# Reshaping a Minibinder Against a Cytidyltransferase-Like Protein

A tyrosine near the target's N terminus hydrogen-bonds to the backbone of a helix in the binder. The target is a cytidyltransferase-like domain-containing protein from Clostridia, possibly one domain of it, and the binder is a 67-residue minibinder. All structures and changes in binding are computed, and none has been checked by experiment.

Target sequence: MSKPYKLGILVGRFQTLHKGHEDMINSAAELCERVAIFVGSSQESGTSTNPFSYETRKEMLYCVFGDKISVFPLPDIGVGNTPSWGEYVIQKVVDACGRKPDLFVSGKEERRATWLSGVSGENVAELYIPKKIDISASKLRGYMIDGERKKWESYSSERLFDMYDDLRKQLLASKDNNETKSI

Starting binder: MAKYTFKLSGLDLKFSHLTNEEAVELARVAGFLALQGKKVKPPDPEKESEEEQTEKLRQLIEDYKAQ

Here is the predicted structure of the unmutated complex.
Amino acid sequence: MSKPYKLGILVGRFQTLHKGHEDMINSAAELCERVAIFVGSSQESGTSTNPFSYETRKEMLYCVFGDKISVFPLPDIGVGNTPSWGEYVIQKVVDACGRKPDLFVSGKEERRATWLSGVSGENVAELYIPKKIDISASKLRGYMIDGERKKWESYSSERLFDMYDDLRKQLLASKDNNETKSI
Amino acid sequence: MAKYTFKLSGLDLKFSHLTNEEAVELARVAGFLALQGKKVKPPDPEKESEEEQTEKLRQLIEDYKAQ
């Protein structure tokens, strides 16, 4: 009864999951009957920009949020941040969830000016939540690679702490593969 | 300093003084008003200070709850 939006979505790579993402997802859950997370670049893993697989990123999200969310892959299609991307995202939401989204939550206002301008419905609400903490996924991955567990923990849900060793192992394996190929 | 933005059906709001709870509550109220087919009149940033705009949005939340 206290939720005016039937379906809220977030789009992100989640090349780790940090408290900034958690704030956005918690806000969506307070406003929406259903929350669906679309994991960008879901086809890519083992690279410097996308070291974690879709399955690892899905596991992190479910580990923190459980059945409060649904998680879906959002593969790249080579159009960048254009109105065509916005149309593609909406179609993927319809395919996965059976309806158009009612609320889009993001921490990046520039996405409104780029790809959301191609969304055909004027009835998609947009809520942009600024990050309160100066942190990025790449900075957190650096902490894990360097063994700075406490720094990583300070920006992460306690529910993720048991995954740390596995996530770090995957990051180190990805780094070794890329360095070997550089030889 | 951090600014929330909210957009729905021609309402395009930017604020720096709302708490997270207030921003979520505003989005909730705006969503229910949209379901009722009602329009929200935004604050006027050319004529009102950020404090005045923020207070108008808090009043909108209070007015909705009083209905």
């Amino acid at each position: 009864m206290s939720k005016p939006y039937k379906l809220g979505i977030l789009v992100g790579r989640f090349q780790t999951l940090h408290k900034g993402h958690e704030d956005m997802i918690n806000s969506a859950a307070e406003l929406c009957e259903r929350v669906a997370i679309f994991v960008g670049s879901s086809q890519e893993s083992g690279t410097s920009t996308n070291p974690f697989s879709y399955e690892t990123r899905k596991e992190m999200l479910y580990c923190v949020f459980g059945d409060k969310i649904s998680v879906f892959p959002l593969p790249d299609i080579g159009v960048g941040n254009t109105p065509s991307w916005g149309e593609y995202v909406i179609q993927k939401v319809v395919d996965a969830c059976g309806r158009k989204p009612d609320l889009f939550v993001s921490g990046k206002e520039e996405r409104r000016a780029t790809w959301l301008s191609g969304v055909s419905g004027e009835n998609v609400a947009e809520l942009y939540i600024p990050k309160k903490i100066d942190i990025s996924a790449s900075k957190l991955r650096g902490y894990m690679i360097d063994g700075e567990r406490k720094k990583w923990e300070s920006y992460s849900s306690e529910r993720l702490f048991d995954m740390y060793d596995d996530l770090r192992k995957q990051l180190l394996a990805s780094k070794d593969n890329n360095e070997t190929k550089s030889i | 300093m951090a600014k929330y933005t909210f957009k729905l059906s021609g309402l395009d709001l930017k604020f720096s003084h709302l708490t997270n709870e207030e921003a979520v509550e505003l989005a909730r109220v705006a969503g229910f008003l949209a379901l009722q087919g009602k329009k929200v009149k935004p604050p006027d940033p050319e004529k009102e200070s950020e404090e005045e705009q923020t207070e108008k949005l808090r009043q909108l939340i209070e007015d909705y709850k009083a209905q």

The binder's helix lies against that tyrosine, target Tyr5, and target Pro4 and Leu31, while its first strand pairs with target strand Ala125–Tyr128. Each design makes swaps in the parent sequence, the best so far. Residues belong to the binder unless marked as the target's.

## Design 1: R28W and G31D

Arg28 rests against target Pro4 and Leu31 and hydrogen-bonds to the backbone of target Glu30. The Gly31 backbone bonds to target Tyr5. This variant is predicted to be far less able to bind. It finds no reliable placement, perhaps because the new side chains crowd a closely fitting helix. The parent stays.

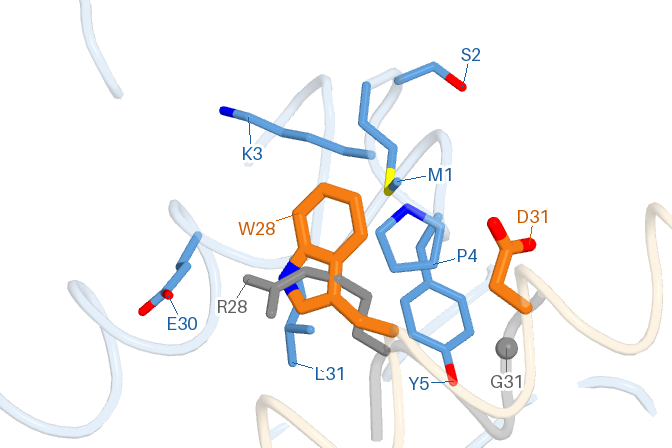
R28W and G31D beside target Pro4, Tyr5, Glu30 and Leu31, with old side chains gray, new ones orange and target residues blue. These views use one predicted model apiece and draw its polar contacts as dashes; some don't hold up in repeat predictions, and the text doesn't count them.

## Design 2: A30P and L35H

Ala30 grazes target Tyr5, and Leu35 lies against target Pro4. With both swaps, predicted binding is far weaker than the parent's. No dependable complex emerges. Proline may distort the helix, and histidine may suit the nonpolar contact poorly.

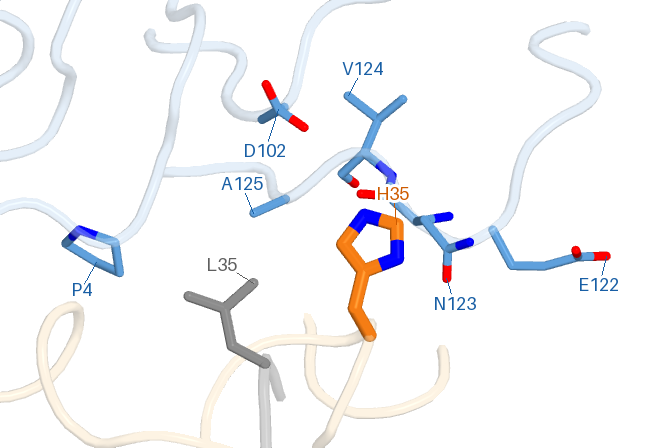
L35H, laid onto the parent's pose, near target Pro4, Asn123 and Val124.

## Design 3: K14N, R28Y and G31M

Lys14 only brushes target Glu109, Arg28 contacts target Pro4, Glu30 and Leu31, and Gly31 bonds to target Tyr5. For modelled binding, the combination is very harmful. The binder's position is again uncertain. As in Design 1, losing arginine or adding bulk at position 31 could be responsible.

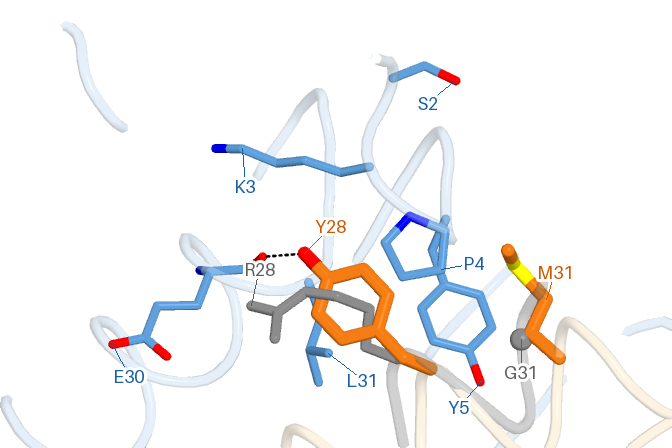
R28Y and G31M beside target Pro4, Tyr5, Glu30 and Leu31.

## Design 4: K3Y, F6N and V24I

Lys3 skims target Tyr128 and Pro130, Phe6 covers target Ala125 and Leu127, and Val24 meets target Leu31. The predicted interface is better, and this design becomes the parent sequence.

The binder shifts. Tyr3 lies against target Tyr128 and takes over Thr5's backbone bond to it. Tyr4 leaves target Ile129 and Pro130 for target Tyr5 and Ala125. Asn6 keeps contact with target Ala125, and Ile24 reaches target Ser27 as well as Leu31. The strand seems to slide into a better register, though no single swap can be credited.

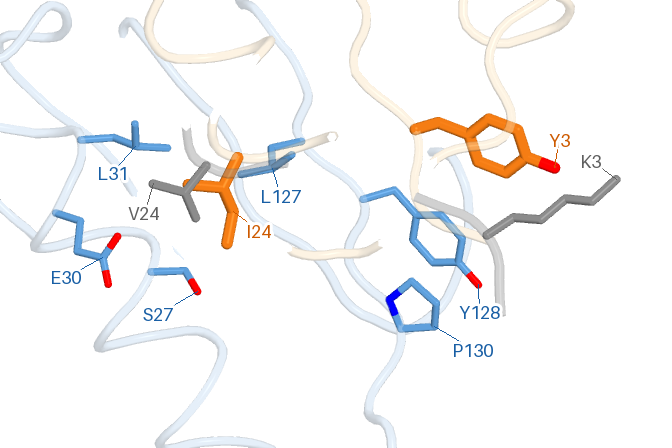
V24I and K3Y with target Ser27, Leu31, Tyr128 and Pro130.

## Design 5: L13F and R28K

Leu13 has no lasting target contact. Arg28 touches target Leu31 and holds target Glu30 through a salt bridge and a bond to its backbone. The variant is expected to bind less well and is dropped. Phe13 also lacks steady contact. Lys28 keeps the salt bridge but loses the backbone bond, suggesting that charge alone cannot replace arginine's branched hydrogen-bonding group.

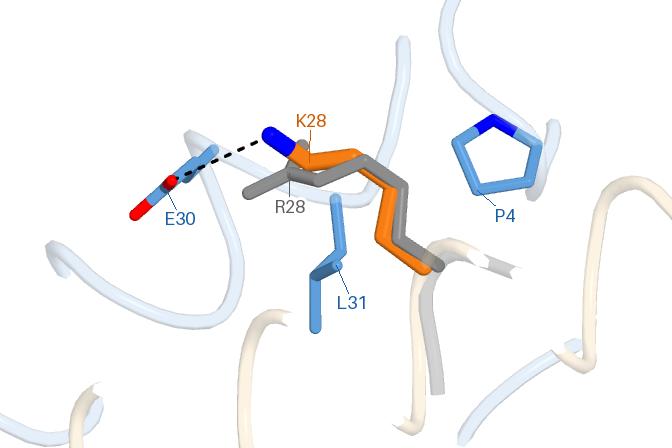
R28K with target Pro4, Glu30 and Leu31.

## Design 6: A2Q and Y4N

Ala2 touches target Ile129, while Tyr4 bonds to target Tyr5 and lies against target Ala125 and Leu127. With these swaps, computed binding is weaker than the parent's. Both new residues make only glancing contact, the binder moves, and backbone bonds to target Glu126 and Tyr128 disappear. Nonpolar packing probably helps hold the strands together.

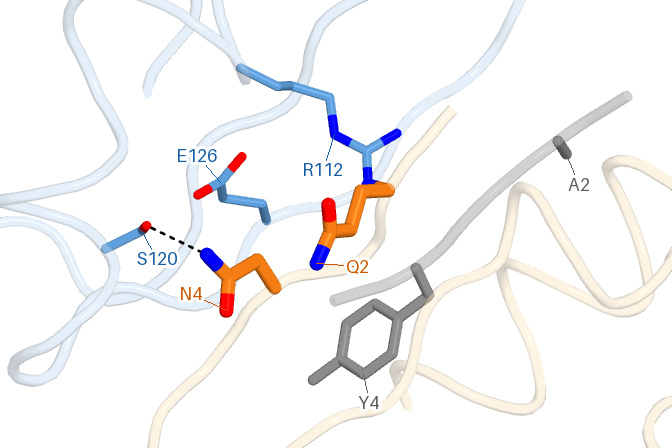
Y4N and A2Q, with the old binder laid onto the new pose, near target Arg112, Ser120 and Glu126.

## Design 7: T5H and N6Q

Thr5 pairs with the backbone of target Glu126, and Asn6 rests on target Ala125. The swaps are predicted to harm binding and are discarded. His5 preserves the pairing, but Gln6 scarcely reaches target Ala125. That small loss may not fully explain the result.

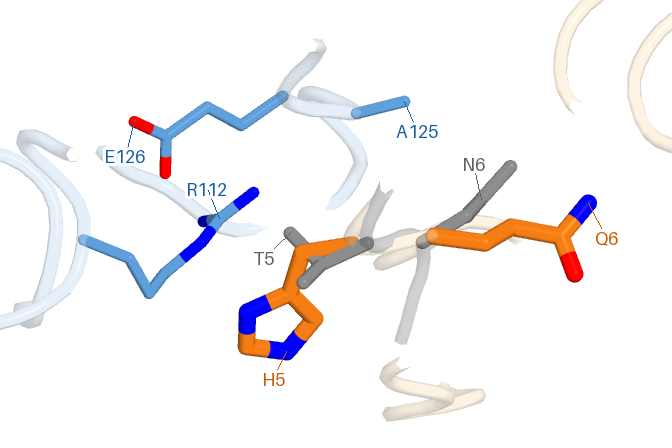
T5H and N6Q with target Arg112, Ala125 and Glu126.

## Design 8: N20I and G31I

Asn20 contacts target Ile129 and Lys132 and bonds to the backbone of target Pro130. Gly31 bonds to target Tyr5. The computed interface is far worse than the parent's, with no trustworthy binding arrangement. Isoleucine cannot supply asparagine's side-chain hydrogen bond, and crowding at position 31 is again plausible.

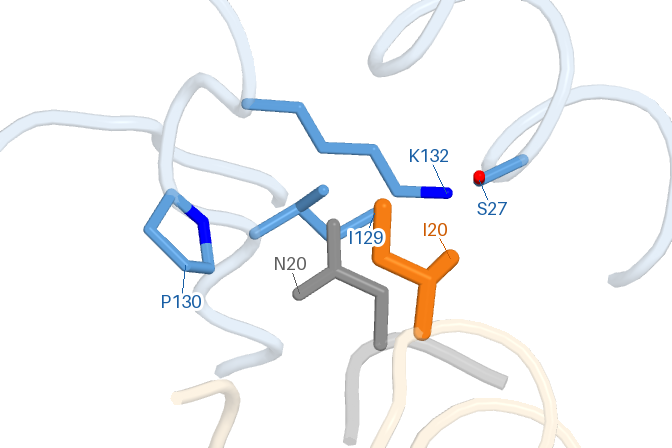
N20I near target Ser27, Ile129, Pro130 and Lys132.

## Design 9: A27L, R28S and F32N

Ala27 meets target Tyr5 and Leu127, Arg28 holds target Glu30, and Phe32 covers target Ser2, Lys3 and Pro4. The variant is predicted to bind far less well than the parent. Leu27 adds packing, including on target Leu103, and Asn32 bonds to target Ser2, but Ser28 releases target Glu30, and Tyr4 loses its bond to target Tyr5. The gains apparently cannot repay the losses.

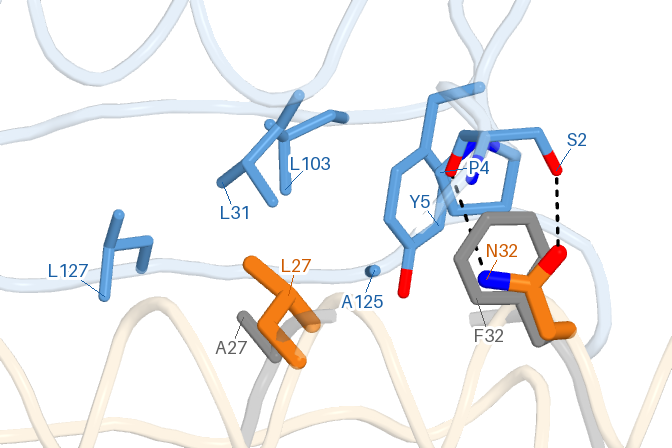
A27L and F32N with target Ser2, Pro4, Tyr5, Leu103 and Leu127.

## Design 10: K7R and L35F

Lys7 grazes target Glu122, and Leu35 sits against target Pro4. With both swaps, modelled binding is weaker, so the parent stays. Arg7 now lies against target Glu122, but Phe35 finds no stable contact. Its rigid ring may fit beside the proline less well than leucine does.

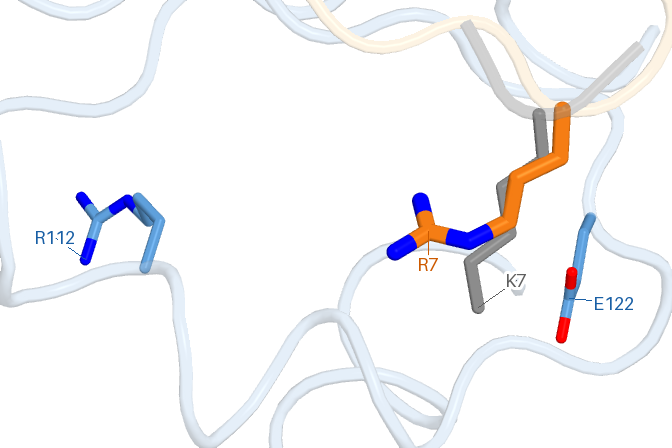
K7R near target Arg112 and Glu122.

## Design 11: Y4L and L8K

Tyr4 contacts target Tyr5, Ala125 and Leu127, and Leu8 touches target Asn123. For predicted binding, the pair is beneficial, and this design becomes the parent sequence.

Leu4 keeps only the contact with target Leu127. Lys8 lies along target Gly121–Asn123 and hydrogen-bonds to the backbones of target Ser120 and Gly121, while Asn6 gains a bond to target Asn123. This grip on the loop probably outweighs the lost tyrosine contacts, although neither swap is tested alone.

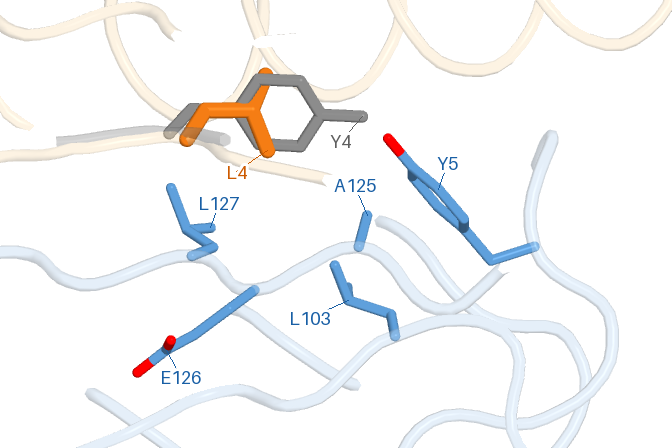
Y4L with target Tyr5, Leu103, Ala125 and Leu127.

## Design 12: Y3H, L4I and L35M

Tyr3 now contacts target Arg112, Glu126 and Tyr128, Leu4 meets target Leu127, and Leu35 meets target Pro4. The modelled interface is far worse than the parent's. Met35 retains its contact, but His3 keeps only target Tyr128, Ile4 hardly reaches the target, and Asn6 loses its bond to target Asn123. Even these conservative changes in shape appear to loosen the strand.

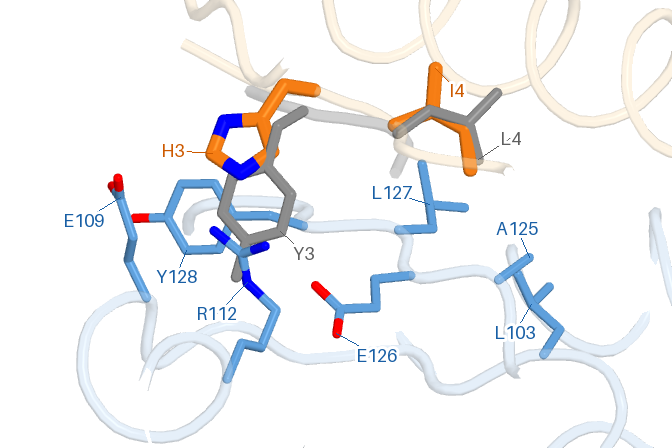
Y3H and L4I with target Arg112, Glu126, Leu127 and Tyr128.

## Design 13: A2V, K7D and A27P

Ala2 skims target Tyr128–Pro130, Lys7 touches target Ser120, and Ala27 meets target Tyr5, Leu31 and Leu127. The variant is expected to be far less able to bind and is dropped. Contacts at these positions hardly change, though Tyr3 loses target Glu126. Proline strain in the helix, or aspartate repelling target Glu122, might account for what the contacts leave unexplained.

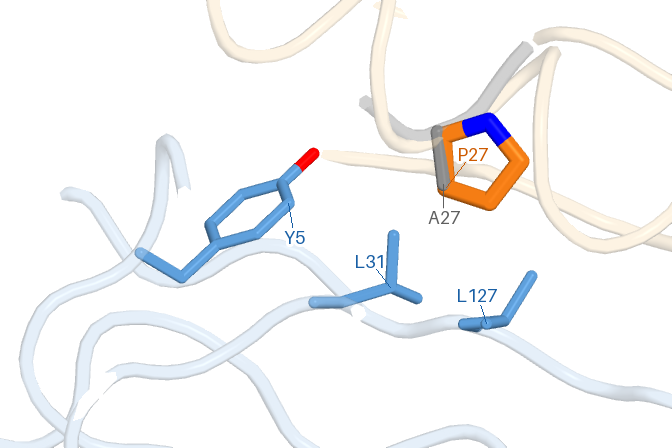
A27P with target Tyr5, Leu31 and Leu127.

## Design 14: L4F and R28N

Leu4 touches target Leu127. Arg28 bonds to the backbones of target Ser2 and Glu30 and forms a salt bridge with the latter. With these swaps, predicted binding is far weaker than the parent's. Phe4 spreads across target Ala125–Leu127, but Asn28 keeps only a contact with target Leu31, and Asn6 and Lys7 lose loop contacts. Asparagine is probably too short to replace arginine, and it lacks the charge.

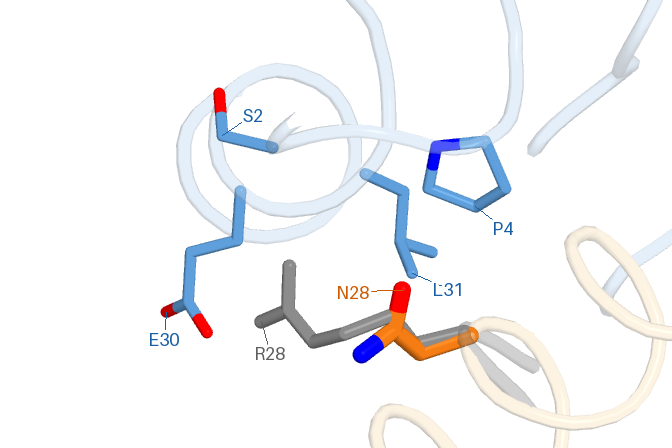
R28N with target Ser2, Pro4, Glu30 and Leu31.

## Design 15: L4K and F32Y

Leu4 rests on target Leu127, and Phe32 spans target Ser2–Pro4. For computed binding, the pair is very harmful, and the parent stays. Tyr32 bonds to the backbone of target Ser2, but Lys4 has no lasting contact, the binder shifts, and Tyr3 loses its bonds to target Glu126 and Tyr128. A charge at this nonpolar site probably unseats the strand.

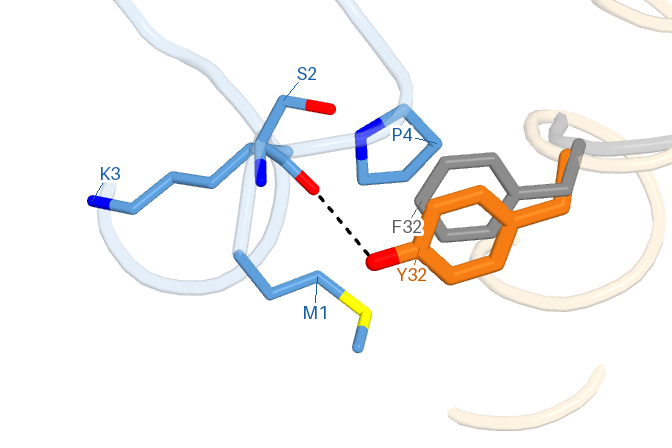
F32Y with target Met1, Ser2, Lys3 and Pro4.

## What the predictions favor

The best is Design 11, which carries K3Y, Y4L, F6N, L8K and V24I. It has a confidently modelled interface and is predicted to bind far better than the start.

Final sequence: MAYLTNKKSGLDLKFSHLTNEEAIELARVAGFLALQGKKVKPPDPEKESEEEQTEKLRQLIEDYKAQ

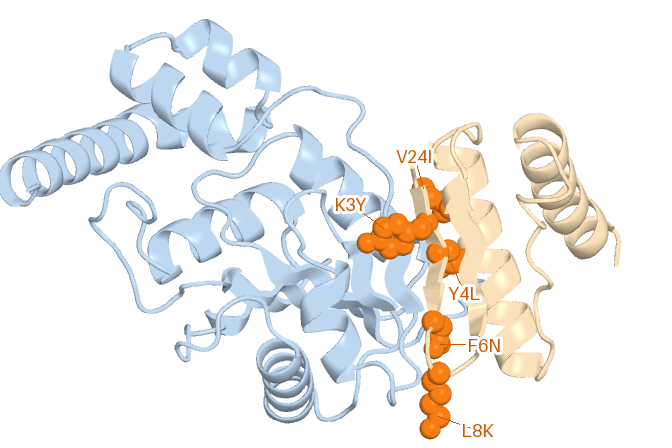
The final complex, with the target pale blue, the binder pale orange and side chains that differ from the start as orange spheres.

Because every design combines swaps, preferences at single positions are inferences. Along the strand, the predictions favor backbone pairing with target Glu126 and Tyr128, supported by tyrosine at position 3 and by leucine at position 4 against target Leu127. Asn6 and Lys8 extend the hydrogen bonding into target loop Ser120–Asn123.

On the helix, they favor small residues at positions 27 and 31 beside target Tyr5, arginine at 28 for target Glu30, and nonpolar Ile24, Phe32 and Leu35 around target Leu31 and Pro4. They argue against proline in the helix, bulk at position 31, asparagine or lysine at position 4, and trading away Arg28, even for lysine.